# Reading a nanobody interface with a bacterial translational repressor

The starting design is a nanobody (VHH) modelled against the cytotoxic translational repressor of a bacterial toxin-antitoxin stability system. Its CDR3 loop runs alongside a target strand, while CDR2 meets the helix that follows.

Target: MKPISYTRAAIKALQRMPANTSARIVGKIEAYAADPASQANNVKALKGRDGIRLRVGDWRVIMEDGVVLAVLEIGPRGGVYE

Starting design: EVQLVESGGGLVQPGRSLTLSCAASGFTFSSYDMTWYRQAPGKQRELVALIGGWYTPKADSVKGRFTISRDNAKNSIYLQMNSLRPEDTALYYCAADKISDMIVVGKADYWGQGTQVTVSS

Co-folded model of the target and the binder:
Amino acid sequence: MKPISYTRAAIKALQRMPANTSARIVGKIEAYAADPASQANNVKALKGRDGIRLRVGDWRVIMEDGVVLAVLEIGPRGGVYE
Amino acid sequence: EVQLVESGGGLVQPGRSLTLSCAASGFTFSSYDMTWYRQAPGKQRELVALIGGWYTPKADSVKGRFTISRDNAKNSIYLQMNSLRPEDTALYYCAADKISDMIVVGKADYWGQGTQVTVSS
């Protein structure tokens, strides 16, 4: 599985969520890190910048998929890159 | 010499509690993020708790059951594990990583040897 890193902002976002929501988001991030193809229907390239957006229900995860999968931001739909 | 020494593991019945301890020496304790990881046989090592912000109950398997705490006077961190289940059976590791803007799961400057927790009837 590719190593995963989180910004402190992403950690804070996960901490503010209900436990079942944050667990689902972390689970999808880990699934992407293990096999990006498994999440293909939930991932889109960001427009105008490097990185990808992973959809998890009403939440969006902004990541950069390099040697380390860097989780940069997590937020509700409509507030994070659509 | 840097040392991280875990203790408090053992065999316990489902539904019981354990407190794991990790005593640190050989570095400036306040300059490091401290974490607990676990690894079950045949599985990848997983992050359990991070002092300073990570809330491990976000996974259903540890939801609301595990709490990390820190005692700077003793250079120690603790993992309080409640309502233990057989799936919590694993080798539990303490880890130290220098504080930075990014937290890399599974990577740390220093690792303990681990303490075994076995949850079985």

The structures are predictions, and every binding outcome is inferred from them, with nothing measured. Numbering is sequential along each chain, not by an antibody scheme.

The binder's Asp101, Ile103 and Val105 pair backbone to backbone with target Arg8, Tyr6 and Ile4, respectively, and its Asp33 forms a salt bridge with that arginine. Binder Trp54, Tyr55 and Lys63 rest on target Ile11, Gln15 and Ala19. All mutations are in the binder, and each variant is compared with its parent, the best design so far.

## 1. p.Met102His and p.Val105Trp

What do two aromatic rings do in CDR3?

Result: The modelled interaction gets much weaker. In the parent, Met102 covers target Ser5, Tyr6 and Thr7, and binder Val105 also touches that tyrosine. The variant has no reliable pose, so neither mutation can be singled out.

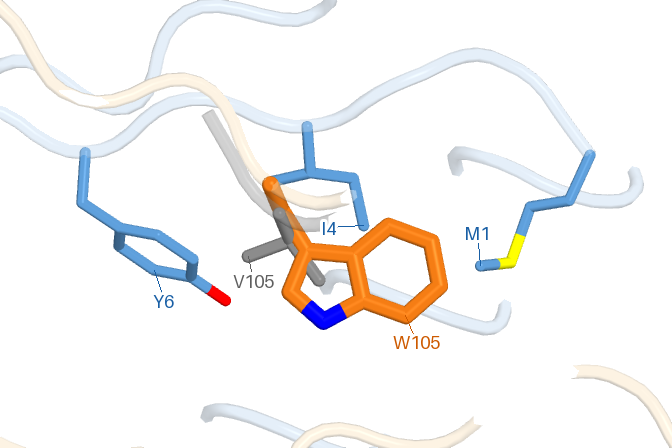
p.Val105Trp is overlaid on the parent's pose near target Ile4 and Tyr6, with the old side chain gray, the new one orange and target residues blue. In every panel, a dashed line is a polar contact in that particular model; the description keeps to bonds found in a majority of the models.

## 2. p.Lys58Tyr

What happens when a CDR2 lysine becomes tyrosine?

Result: The variant is predicted to bind far more weakly. Lys58 only grazes target Ala23, which does not explain why the binder can no longer be placed with confidence.

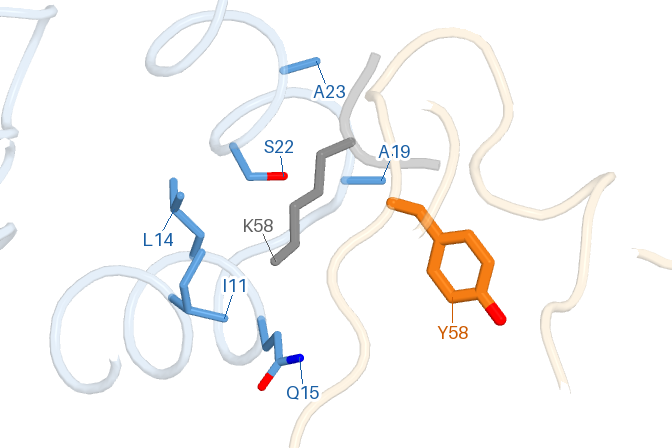
p.Lys58Tyr is overlaid on the parent's pose near target Gln15, Ser22 and Ala23.

## 3. p.Trp54Gly and p.Tyr55Ser

What follows from removing two rings in CDR2?

Result: The modelled interaction gets stronger, and this variant becomes the parent. The rings lay against target Ile11 and Gln15, whereas their replacements make no lasting contact. The binder shifts, and its Leu50 gains a backbone hydrogen bond to target Gln15. One or both rings may have obstructed a better fit.

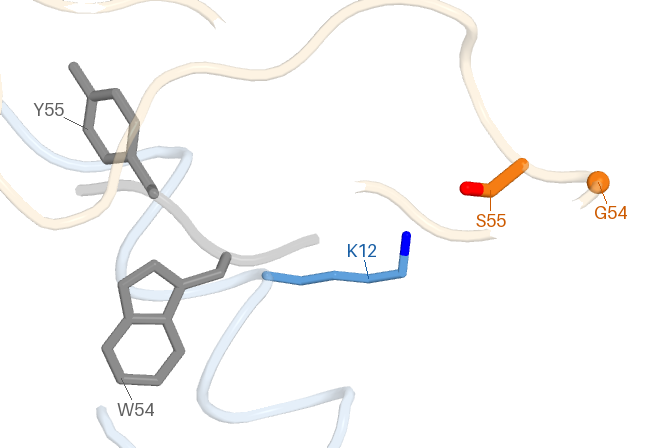
p.Trp54Gly and p.Tyr55Ser appear near target Lys12, with the old binder overlaid on the new pose.

## 4. p.Ile103Glu

How does an acid fare beside the target strand?

Result: Predicted binding is much weaker. Ile103 pairs with the backbone of target Tyr6 and leans on target Arg8, but glutamate yields no dependable pose. Despite the nearby positive charge, this spot seems to prefer nonpolar packing.

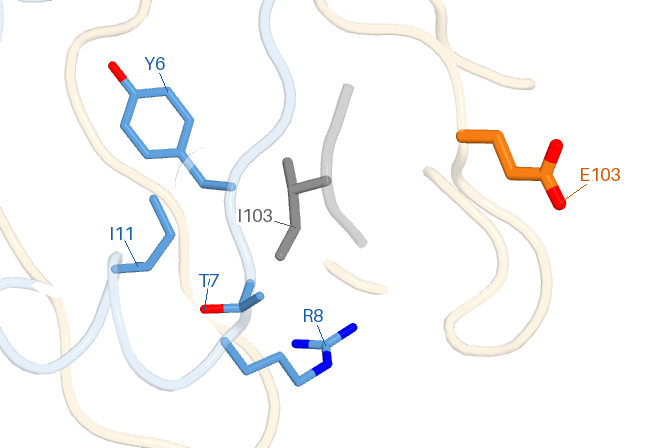
p.Ile103Glu is overlaid on the parent's pose near target Tyr6 and Arg8.

## 5. p.Leu50Phe and p.Lys58Tyr

What if CDR2 gains rings at these positions?

Result: The modelled interaction weakens sharply. Leu50's backbone bonds to target Gln15 in the parent, while binder Lys58 has no regular partner. The variant's placement is uncertain, and p.Lys58Tyr, unfavorable alone earlier, may contribute.

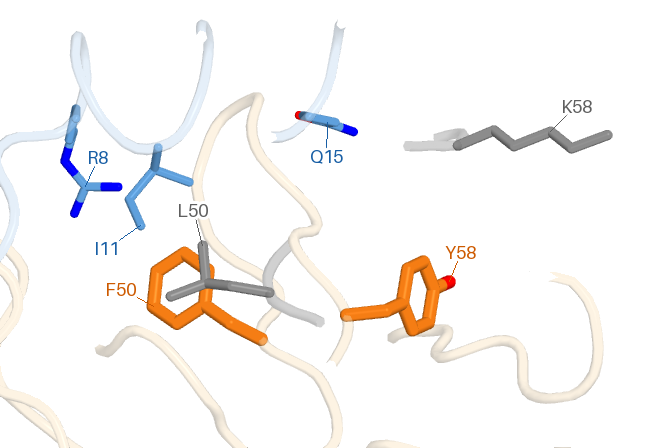
p.Leu50Phe and p.Lys58Tyr are shown with target Arg8, Ile11 and Gln15.

## 6. p.Leu50Lys and p.Val105Tyr

How do lysine and tyrosine compare with two aliphatic residues?

Result: This variant is expected to bind far more weakly. The original residues make backbone hydrogen bonds to target Gln15 and Ile4, and no trustworthy pose remains. Crowding where Val105 met target Ile4 and Tyr6 is one possibility.

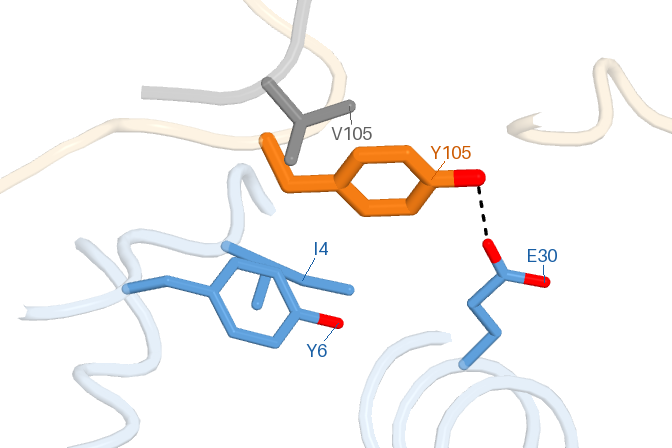
p.Val105Tyr is shown with target Ile4, Tyr6 and Glu30.

## 7. p.Ala59Asn and p.Met102Gln

What do two amide side chains bring?

Result: The modelled interaction gets weaker. Gln102 hydrogen-bonds to target Ser5 and still touches Thr7, but lacks methionine's packing on target Tyr6. Binder Asn59 loses alanine's faint contact with target Gln15, and binder Ile103 comes off target Arg8. The lost packing may outweigh the new bond.

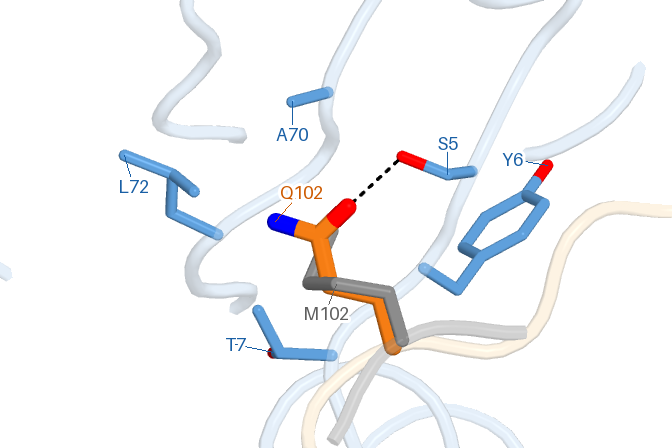
p.Met102Gln is shown with target Ser5, Tyr6 and Thr7.

## 8. p.Leu50Arg and p.Ser55Thr

How does CDR2 respond to arginine and threonine together?

Result: Predicted binding falls steeply. The parent's Leu50 bonds through its backbone to target Gln15, while binder Ser55 has no consistent contact. With no convincing pose for the variant, the two effects cannot be separated.

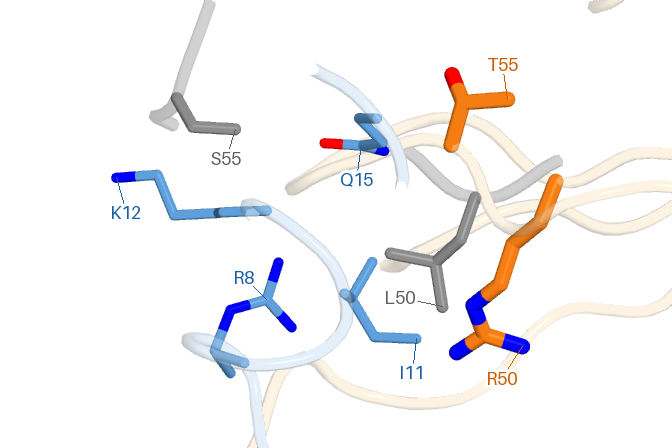
p.Leu50Arg and p.Ser55Thr are shown with target Arg8, Ile11, Lys12 and Gln15.

## 9. p.Asp33Asn and p.Ser100Asp

What if a negative charge moves from CDR1 to CDR3?

Result: The variant is predicted to bind much more weakly. In the parent, target Arg8 is held by the binder's Asp33 side chain and Ser100 backbone. The variant has no secure pose, suggesting that the relocated charge cannot replace the original salt bridge.

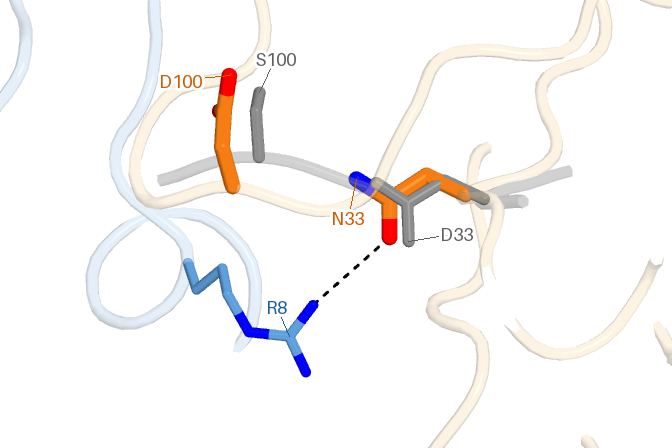
p.Asp33Asn and p.Ser100Asp are shown with target Arg8.

## 10. p.Met102Phe and p.Ile103Asn

What comes of a ring beside an amide in CDR3?

Result: The modelled interaction becomes far weaker. The original pair covers the target from Ser5 to Arg8, and the variant cannot be placed reliably. Polarity at binder position 103 may hurt again, though phenylalanine could also matter.

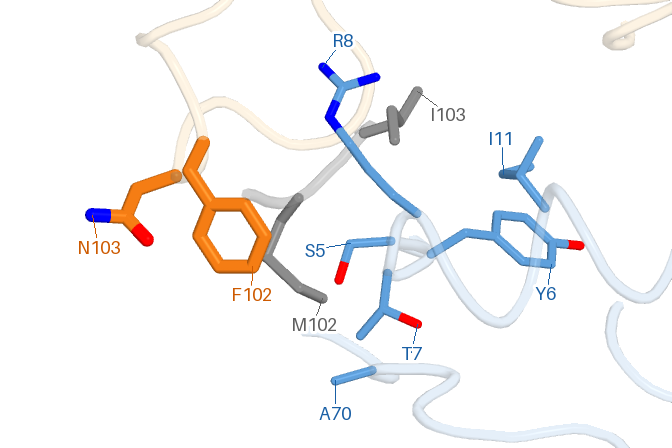
p.Ile103Asn and p.Met102Phe are overlaid on the parent's pose along target Ser5 to Arg8.

## 11. p.Asp33Asn and p.Leu50Ile

What is the effect of two mutations that preserve size?

Result: Binding is predicted to weaken. Ile50 keeps the backbone bond to target Gln15 and adds packing on target Ile11, while binder Ala59 settles against that glutamine. However, target Arg8 loses both its salt bridge and its contact with binder Ile103, probably the greater cost.

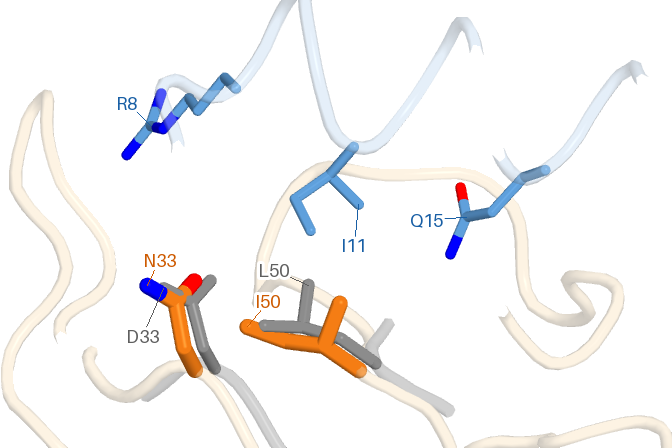
p.Leu50Ile and p.Asp33Asn are shown with target Arg8, Ile11 and Gln15.

## 12. p.Asp33Trp and p.Ile103Glu

How do tryptophan and glutamate fare around target Arg8?

Result: The computed interaction is much weaker. Both original residues engage that arginine, by charge and by packing, and no credible pose survives. Since p.Ile103Glu alone has a similar outcome, tryptophan's share is unknown.

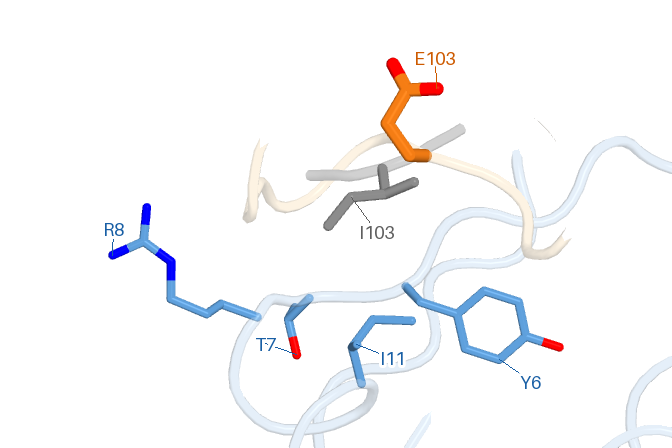
p.Ile103Glu is shown with target Tyr6, Thr7, Arg8 and Ile11.

## 13. p.Ala59Gln and p.Ile103Ser

What if two nonpolar residues become polar?

Result: Far weaker binding is predicted, and the pose is uncertain. Ala59 only brushes target Gln15 in the parent, so the likelier cause is replacing binder Ile103, which engages target Tyr6 and Arg8.

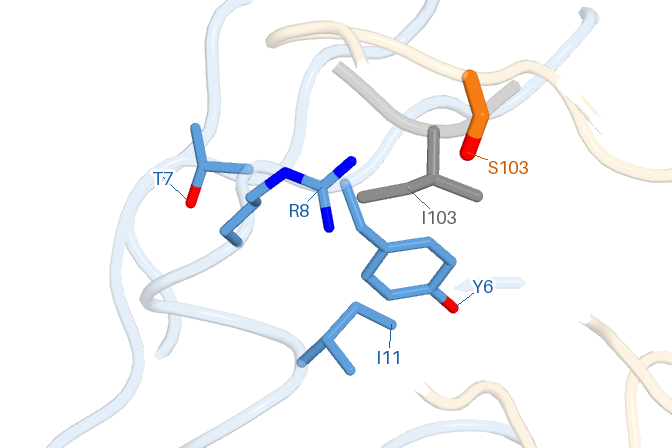
p.Ile103Ser is overlaid on the parent's pose near target Tyr6 and Arg8.

## 14. p.Pro57Tyr

What happens when a CDR2 proline becomes tyrosine?

Result: The variant is predicted to bind far more tightly and becomes the parent. Proline had no stable contact, whereas Tyr57 lies against target Ile11. The pose shifts: binder Gly52 and Lys58 gain backbone hydrogen bonds to target Arg8 and Gln15, and binder Asp60 bonds to target Ser22. The binder gives up Leu50's bond to target Gln15 and Val105's packing on target Ile4. Covering a hydrophobic side chain and removing proline's backbone constraint may both help.

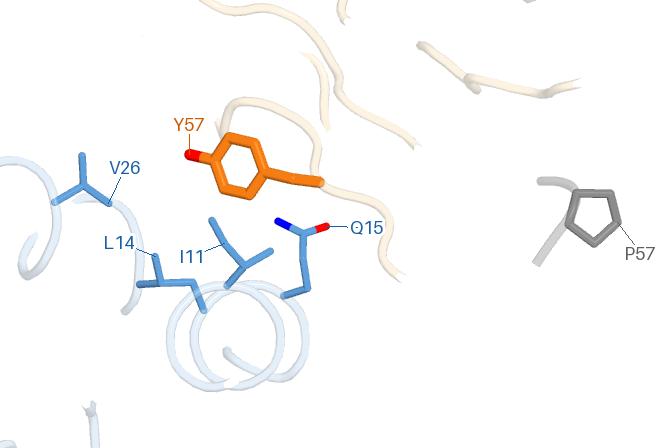
p.Pro57Tyr appears near target Ile11, Leu14, Gln15 and Val26, with the old binder overlaid on the new pose.

## 15. p.Ser55Arg

How does a long, positive side chain fare here?

Result: The modelled interaction gets much weaker. Ser55 lightly touches target Arg8, and the variant finds no reliable placement. Charge repulsion or bulk could be responsible.

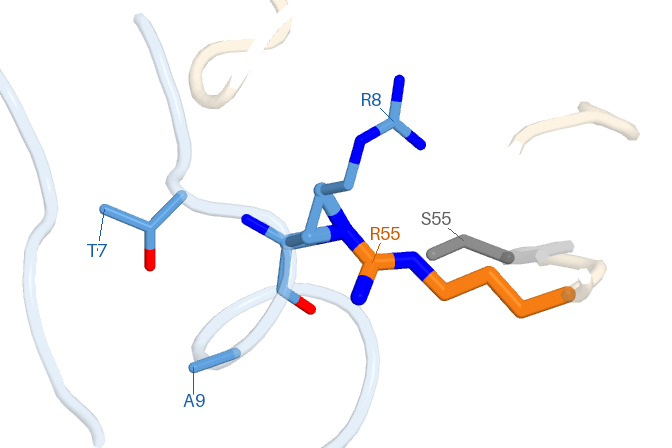
p.Ser55Arg is shown with target Thr7, Arg8 and Ala9.

## 16. p.Ser55Thr and p.Val104Thr

What does a threonine in each of two loops do?

Result: Predicted binding tightens, and both mutations carry forward. Where serine only skimmed target Arg8, binder Thr55 hydrogen-bonds to it and rests on target Ile11. Binder Thr104 trades valine's packing on target Ser5 for a hydrogen bond. Threonine's hydroxyl and methyl plausibly suit these partly polar surfaces, but neither mutation can be credited alone.

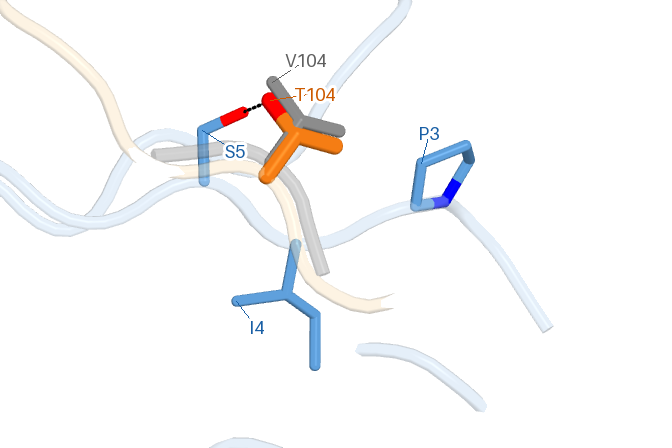
p.Val104Thr is shown with target Pro3, Ile4 and Ser5.

## 17. p.Thr55Trp

What if that CDR2 threonine becomes tryptophan?

Result: The variant is predicted to bind far more weakly. Trp55 spreads over target Arg8, Ile11 and Lys12 but lacks threonine's hydrogen bond. Target Arg8 gains backbone pairing with binder Asp101, yet loses its bond to binder Gly52 and its packing with binder Ile103. The large ring seems to disturb the arrangement around this arginine.

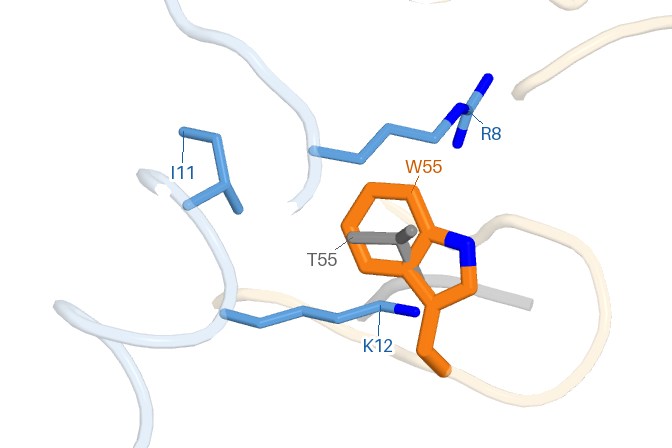
p.Thr55Trp is shown with target Arg8, Ile11 and Lys12.

## What does this target want from a binder?

Variant 16 ranks best and is predicted to bind far more tightly than the start, with a confidently modelled interface. Relative to the start, it carries p.Trp54Gly, p.Tyr55Thr, p.Pro57Tyr and p.Val104Thr.

Final design: EVQLVESGGGLVQPGRSLTLSCAASGFTFSSYDMTWYRQAPGKQRELVALIGGGTTYKADSVKGRFTISRDNAKNSIYLQMNSLRPEDTALYYCAADKISDMITVGKADYWGQGTQVTVSS

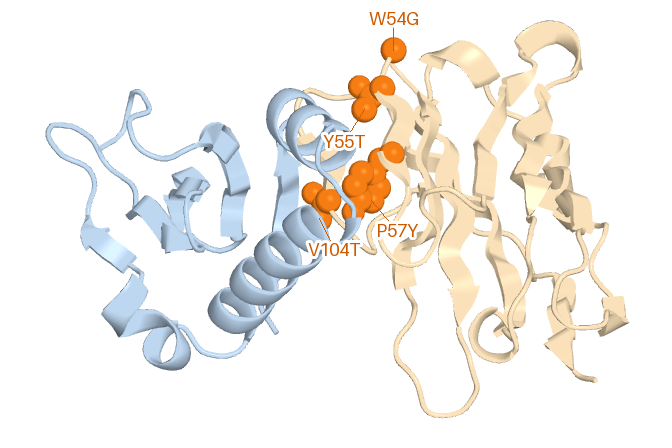
The final complex shows the target in pale blue and the binder in pale orange, with side chains that differ from the start as orange spheres.

Along the target strand, the predictions favor backbone pairing through aliphatic binder Ile103 and Val105. Beside them, flexible Met102 covers target Ser5 to Thr7 and Ala70, and binder Thr104 offers target Ser5 a hydroxyl.

Around target Arg8, they favor an acid at binder position 33 and a small polar residue at 55, supported by backbone bonds from binder Gly52 and Ser100. On the helical face, tyrosine at binder position 57 covers target Ile11 and gives the clearest gain from a single mutation. Binder Lys58 bonds through its backbone to target Gln15, while framework Asp60 and Lys63 hydrogen-bond to target Ser22 and nearby backbone.

The predictions disfavor glutamate at binder position 103, arginine or tryptophan at 55, and tyrosine at 58. Paired mutations argue, less firmly, against neutralizing Asp33, replacing Met102, other polar residues at 103, large rings at 105, and aromatic or positive residues at 50.